# Reading a nanobody interface with a malectin-like domain

The target was a malectin-like domain-containing protein from Brassicaceae, the mustard family, and the sequence may represent just one of its domains.

Target sequence: MAVSPLIKFFCLINAKTAMIPTNASQTLNLDWILNNITAQSYIYMHFAEIQNLEANQIREFNITYNGGLLWYDFFRPSKLSTTIIYNPRAVSSPDGKFNFTFTVTGNSSLPPLINGLEIYSLGFFTA

The site combined strand and loop residues, with aromatic rings interspersed among acidic and basic side chains. The binder was a 113-residue nanobody, numbered sequentially rather than by an antibody convention.

Starting nanobody: DVQLVESGGGLVQPGGSLRLSCAASESILNLLRVAWYRQGPGEQRELVAVITDDGTISYADSVKGRFTISRDNAKNMVYLLMSNLRPEDTAVYYCNRQAPGPWGQGTQVTVSS

Modelled complex:
Amino acid sequence: MAVSPLIKFFCLINAKTAMIPTNASQTLNLDWILNNITAQSYIYMHFAEIQNLEANQIREFNITYNGGLLWYDFFRPSKLSTTIIYNPRAVSSPDGKFNFTFTVTGNSSLPPLINGLEIYSLGFFTA
Amino acid sequence: DVQLVESGGGLVQPGGSLRLSCAASESILNLLRVAWYRQGPGEQRELVAVITDDGTISYADSVKGRFTISRDNAKNMVYLLMSNLRPEDTAVYYCNRQAPGPWGQGTQVTVSS
Repeated sequence: MAVSPLIKFFCLINAKTAMIPTNASQTLNLDWILNNITAQSYIYMHFAEIQNLEANQIREFNITYNGGLLWYDFFRPSKLSTTIIYNPRAVSSPDGKFNFTFTVTGNSSLPPLINGLEIYSLGFFTA
Repeated sequence: DVQLVESGGGLVQPGGSLRLSCAASESILNLLRVAWYRQGPGEQRELVAVITDDGTISYADSVKGRFTISRDNAKNMVYLLMSNLRPEDTAVYYCNRQAPGPWGQGTQVTVSS
């Protein structure tokens, strides 16, 4: 049985708290490096709309990683509940680096956001 | 993990219609969304239509007004009704869920006279 160390990046989660860029057209970037380059990961991204949207406001963005690989496209966070987007199969990176990019779509009048991030690494301990 | 299986493709004349089906191995109410993608010859896979768990629908500009996505929760089915088909709609069509995962085999749609 594999024993997986838990890696968790702290983000504040509440009605008013998210990581967002300072400009509505800006991208949001999250980067991390795993010391064990053979580790496979499950990445749980938590999203919730933090404001009441007016009729003319849309928050919609694409999520890509490591040079444009698709994670999720055309995502709109819900005000009603937290949405968790995760990979159904473990992912790895040859150099242990993960670079996630959150980019608004042409429909969006608001910047990307993320409310929480959890990373679970699948690995084996060596003596 | 939920498996999604595409079917309903075929050969159709320009201006014709075709309905694609996406069968889920478990309840589609447990998915954030089901989306249709397509990949034409020598092209990258592109998003065509999305239906989310709350029923919100969106379409790519190239298919708006011609394609309709729908779902039948009791049958665990998602459909793509394609109308007024054009030769440029020729592609392998795939359905997929809300997060990265393996693609199915898809279903071929060929629009040709």

All structures here were modelled, so every binding effect is a prediction, not a measurement. A script chose the substitutions, applying each set to the running best.

## The three CDR loops

Trial 1 combined L32N in CDR1, S58T in CDR2 and R97Y in CDR3. The starting design had no reliable placement on the target, so the old residues had no assignable contacts. The variant scored above it and became the running best. N32 lay against target F75, T58 met F74, and Y97 grazed Y72. All three faced one aromatic stretch, though their separate contributions were unknown.

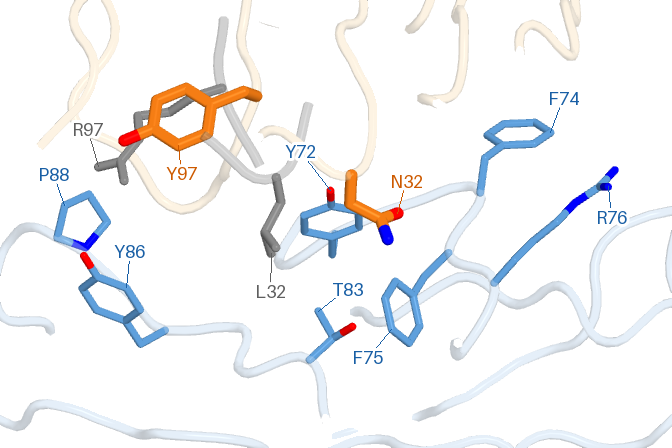
L32N and R97Y near target Y72, F74 and F75, with old side chains gray, new ones orange and target residues blue. Only one of the repeated predictions is pictured each time, with dashes for its possible hydrogen bonds; the discussion ignores those that don't recur across predictions.

Trial 2 tried N32S, Y97M and P102L, replacing residues that touched target F75, Y72 (faintly) and P88, respectively. Predicted affinity decreased, and the model could not place the variant confidently. Serine may have been too short to cover F75, but any of the three could have been responsible.

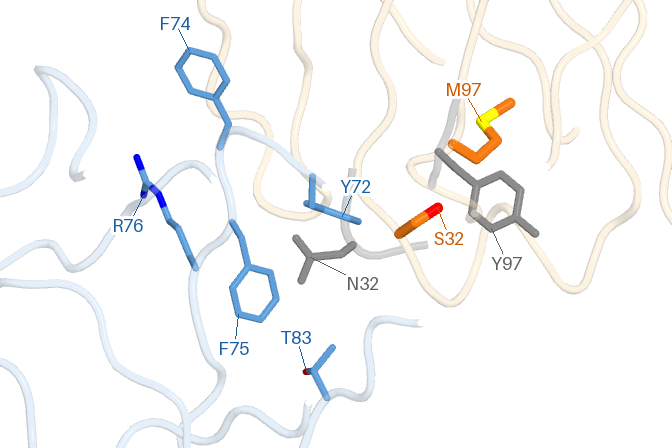
N32S and Y97M, overlaid on the earlier pose, near target Y72 and F75.

In trial 3, T56V altered a residue resting against target R76, and G101R one that just brushed P88. The pair was expected to reduce affinity and left the binding mode uncertain. Arginine added bulk and restricted a flexible CDR3 position, either of which might have disturbed the loop.

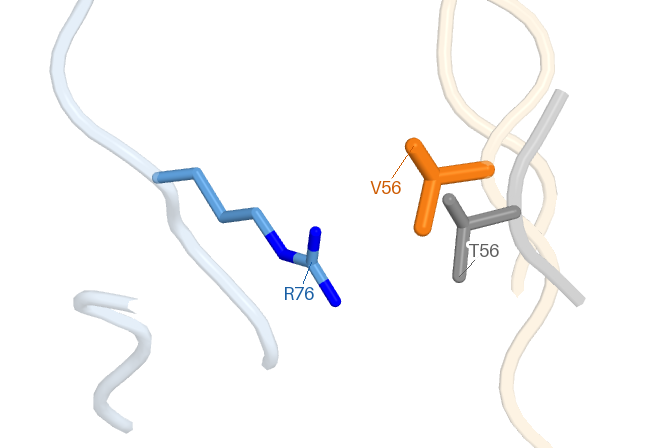
T56V beside target R76.

Trial 4 paired R33F with Q98W. Binder R33 had packed against target Y72 and held D73 through both a salt bridge and a hydrogen bond to its backbone, while Q98 had bonded to the backbone of Y86. The variant scored far below the running best, with no dependable pose. Trading two polar anchors for large rings plausibly cost both the charge pairing and the fit.

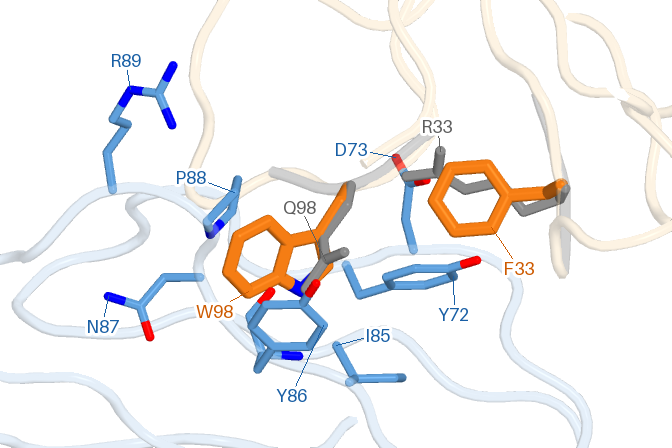
Q98W and R33F, overlaid on the earlier pose, near target Y72, D73 and Y86.

## CDR3 along W71 and P88

Trial 5 replaced two prolines through P100K and P102N. The first had touched target W71 and N87, the second P88. Predicted affinity was essentially unchanged, and the running best stayed. K100 packed against Y65, W71 and V91, hydrogen-bonded to Y65 and paired its backbone with that of W71, while N102 met R89. Losses elsewhere may have cancelled these gains: binder D54 gave up its salt bridge to R76, Q98 its bond to Y86, and A99 its contact with L70.

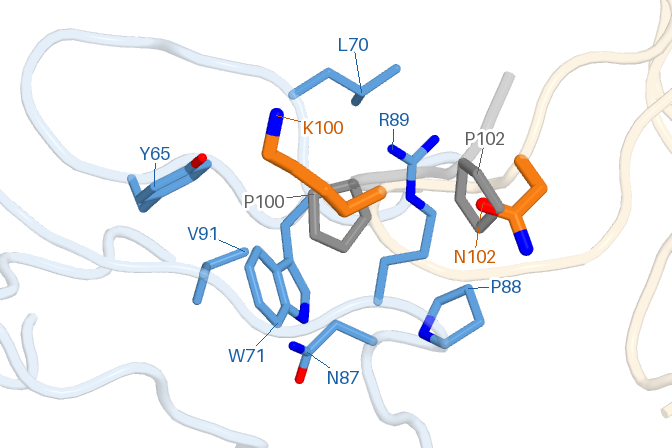
P100K and P102N among target Y65, W71, R89 and V91.

Trial 6 brought N32Q, at the contact with target F75, and P100F, at the contact with W71 and N87. Together they were predicted to destabilize the complex severely, and no clear pose emerged. Both side chains grew, so crowding was a possible cause.

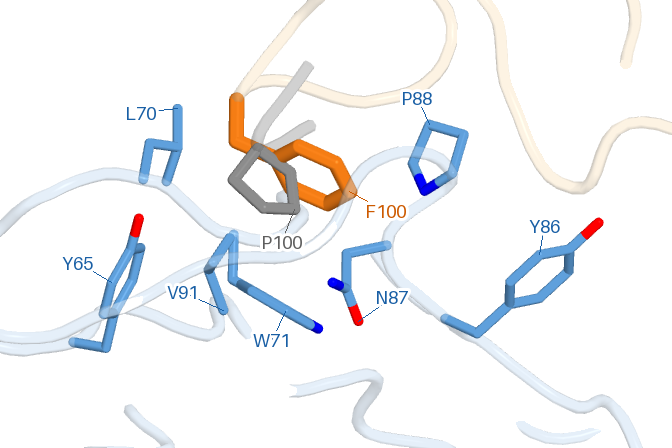
P100F near target W71 and N87.

Trial 7 combined R33I, at the partner of target Y72 and D73, with P100A and P102S, at the prolines facing W71, N87 and P88. This design scored below the running best and could not be positioned reliably. Isoleucine had no charge to offer D73, a likely cost, although the proline replacements may also have mattered.

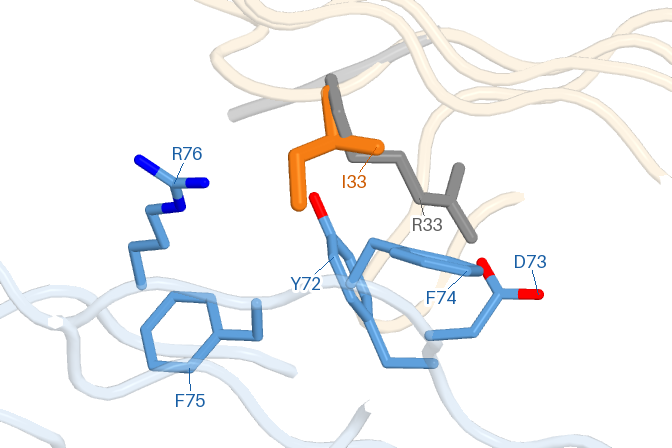
R33I, overlaid on the earlier pose, near target Y72 and D73.

Trial 8 made P100I and P102D, again at the prolines touching target W71, N87 and P88. Predicted affinity increased, and this became the running best. I100 kept the packing against W71 and N87 and added a backbone hydrogen bond with W71, while D102 formed a salt bridge with R89. Unlike proline, isoleucine has a backbone NH to donate. K100 had made such a bond without a net gain, however, so the new charge pair or the preserved neighboring contacts probably contributed.

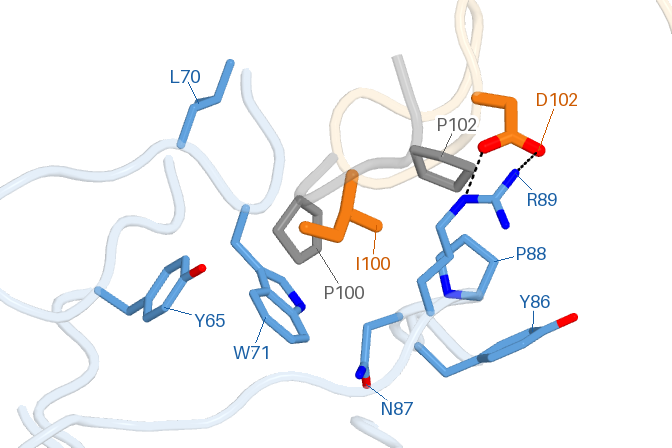
P100I and P102D near target W71, N87 and R89.

## Around Y72 and D73

Trial 9 joined R33F to Q98V. Both original residues had packed against target Y72, with R33 also holding D73 and Q98 bonding to the Y86 backbone. The pair was expected to reduce affinity sharply, and the pose became uncertain. A much smaller residue than tryptophan at 98 had not rescued R33F, casting suspicion on the lost charge without clearing valine.

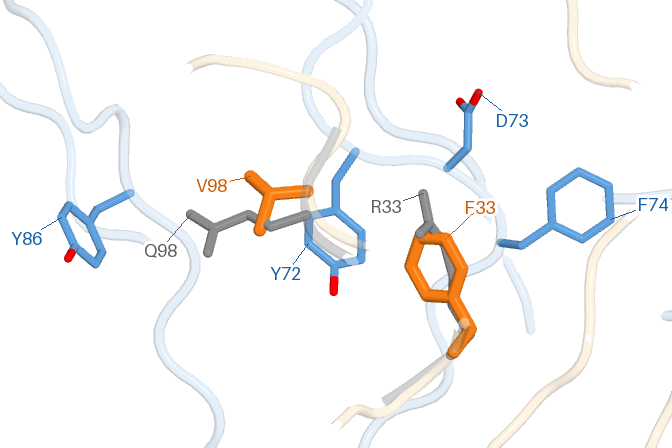
R33F and Q98V near target Y72, D73 and Y86.

Trial 10 introduced R33M, I100K and G101A, changing the partners of target Y72 and D73, of W71 and N87, and, marginally, of P88. Predicted affinity fell steeply, with no trustworthy placement. Lysine at 100 had been tolerated in trial 5, albeit in a different background, so uncharged methionine or the loss of glycine seemed likelier causes.

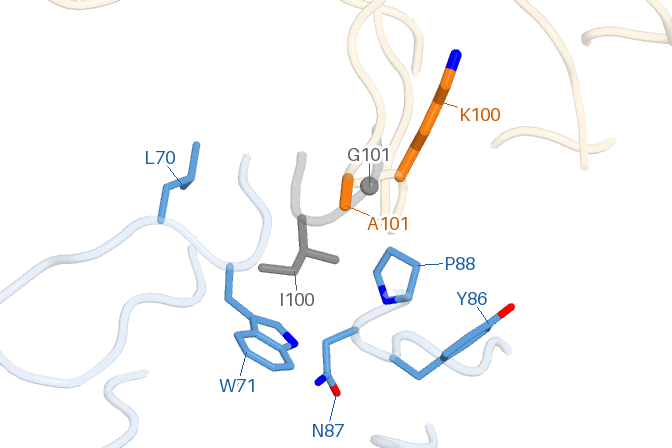
I100K and G101A, overlaid on the earlier pose, near target W71, N87 and P88.

Trial 11 tested A99R alone, where alanine had nestled against target L70. It was predicted to destabilize the complex. Arginine only skimmed Y72, and neighboring binder residue I100 lost its backbone bond with W71. The long, charged side chain apparently could not occupy alanine's small hydrophobic spot without shifting the loop.

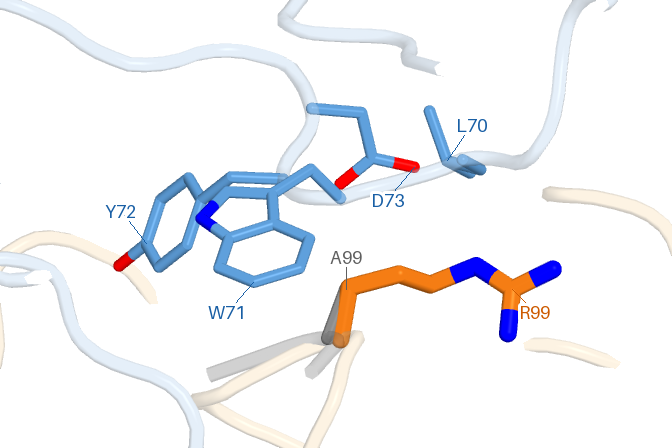
A99R near target L70, W71 and Y72.

Trial 12 made only R33V, at the arginine that touched target Y72 and bonded to D73. The variant scored below the running best. Valine still packed against Y72 but made neither bond to D73. This isolated change suggested that hydrophobic contact could not replace those polar interactions.

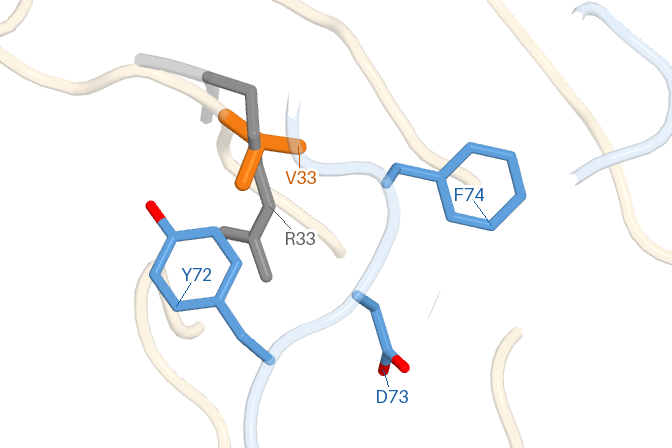
R33V beside target Y72 and D73.

## The stretch from D73 to R76

Trial 13 combined N32G, D54H and I100M. Binder N32 had touched target F75 and bonded to the R76 backbone, D54 had formed a salt bridge with R76, and I100 had engaged W71 and N87. A large decrease in predicted affinity followed, and the pose was unresolved. Removing two polar partners of R76 at once was a plausible cause, though methionine's share was unknown.

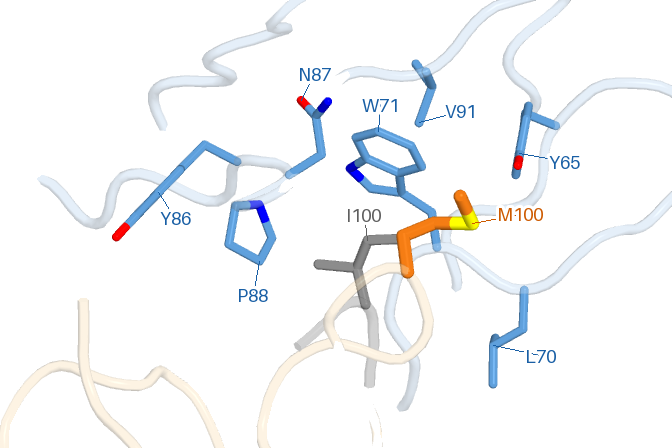
I100M near target W71 and N87.

In trial 14, R33H changed the contact with target Y72 and D73, while T58L replaced a threonine that packed against F74 and hydrogen-bonded to N107. The design scored well below the running best and lacked a convincing pose. Histidine is shorter than arginine and mostly uncharged at neutral pH, and leucine has no hydroxyl, so both polar links were probably compromised.

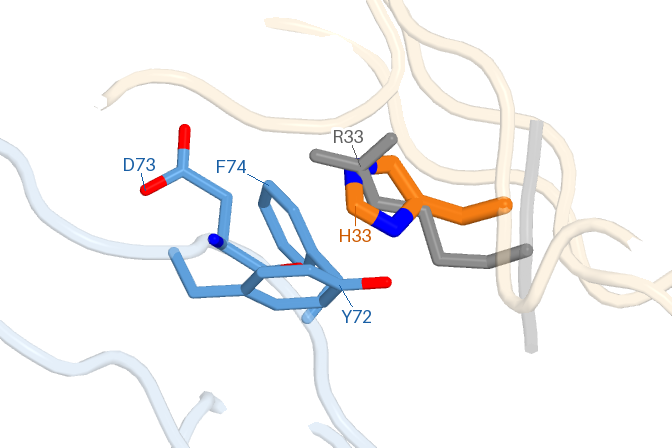
R33H near target Y72, D73 and F74.

Trial 15 paired T58K, at the contact with target F74 and N107, with G101I, at the edge of P88. These were predicted to destabilize the complex greatly. K58 kept the F74 contact and formed a salt bridge with E60, but sat close to positively charged R76. I101 packed against P88, and binder L47 gained contact with D73. Meanwhile, N32 lost its hold on F75 and R76, and D54 lost its salt bridge. Charge repulsion or a reshaped CDR3 may have displaced more than the new contacts repaid.

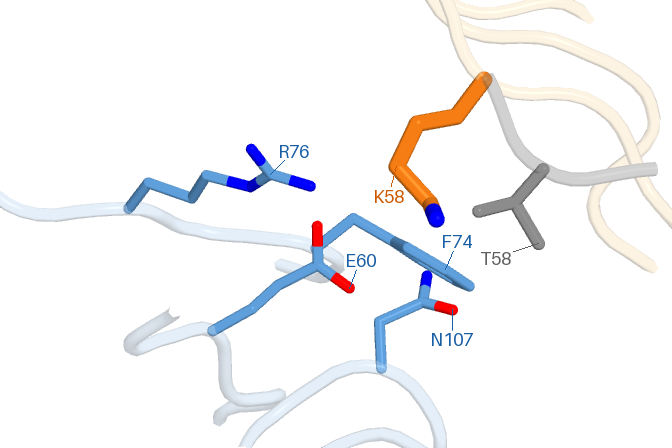
T58K among target E60, F74, R76 and N107.

Trial 16 tested R33K by itself, at the arginine engaging target Y72 and D73. It was expected to enhance affinity and became the running best. Lysine retained both bonds to D73 and packed against it rather than Y72. Binder framework residue Y37 also reached D73, although Q98 lost its bond to Y86. Lysine's smaller charged tip may have allowed a closer fit while preserving the charge that every other replacement here had lacked.

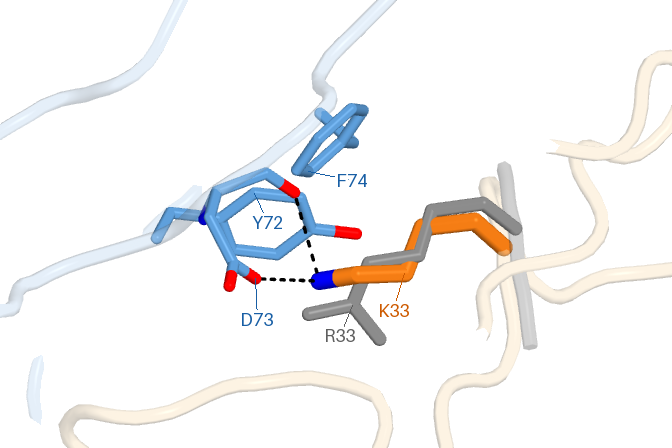
R33K beside target Y72 and D73.

Trial 17 made Q98A, shortening a glutamine that rested on target Y72. Predicted affinity decreased. Alanine still touched Y72, so the contacts offered no clear explanation, though glutamine may have filled the space better.

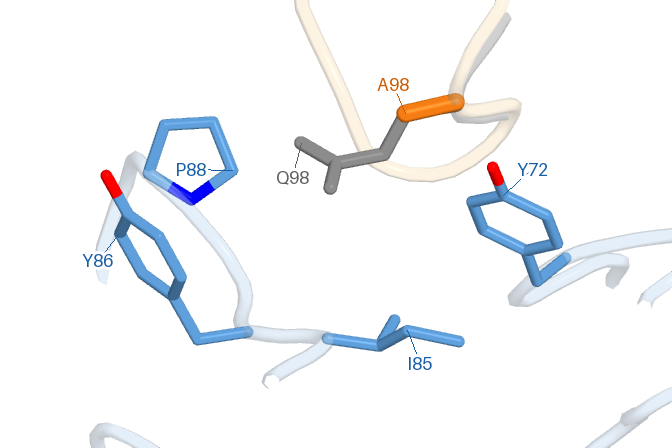
Q98A near target Y72 and Y86.

Trial 18 combined T52Q and T56G in CDR2. Both threonines had packed against target R76, and T56 had also hydrogen-bonded to it. The variant scored above the running best and took its place. Q52 kept the R76 contact and added hydrogen bonds to E60 and the F74 backbone, while G56 scarcely reached R76. Binder K33 shifted its packing from D73 to Y72. Glutamine's longer reach, perhaps with room freed by glycine, may have outweighed the lost bond, but neither substitution was tested alone.

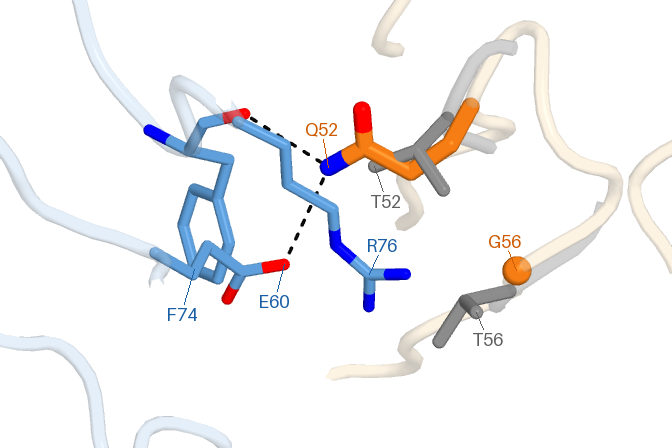
T52Q and T56G near target E60, F74 and R76.

## The assembled interface

Trial 18 gave the best design overall, which scored far above the start and had a confidently modelled interface. It carried L32N, R33K, T52Q, T56G, S58T, R97Y, P100I and P102D.

Final nanobody: DVQLVESGGGLVQPGGSLRLSCAASESILNLNKVAWYRQGPGEQRELVAVIQDDGGITYADSVKGRFTISRDNAKNMVYLLMSNLRPEDTAVYYCNYQAIGDWGQGTQVTVSS

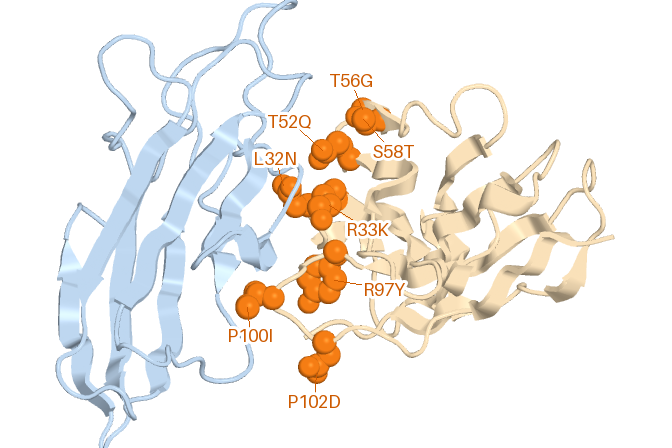
The whole final complex, with the target pale blue, the binder pale orange and side chains differing from the start as orange spheres.

The predictions favored matching the target's charges: a positive side chain at binder position 33 for D73, preferably lysine, and aspartates at 54 and 102 for R76 and R89. Neutral polar residues suited the spaces between, with N32 at F75 and the R76 backbone, Q52 bridging E60 and F74, and T58 at F74 and N107. Binder L47 and V50 also covered F74, while Y37 hydrogen-bonded to D73.

In CDR3, the models favored a small A99 against target L70 and a hydrophobic I100 against Y65, W71 and N87, both bonding to the W71 backbone. Y97 and Q98 engaged Y72, and Q98 again bonded to the Y86 backbone.

The clearest things to avoid, from single substitutions, were removing the charge at 33, putting arginine at 99 and trimming Q98 to alanine. Replacing N32, T58 or G101 also accompanied lower predicted affinity, but only in combinations, making those warnings less certain.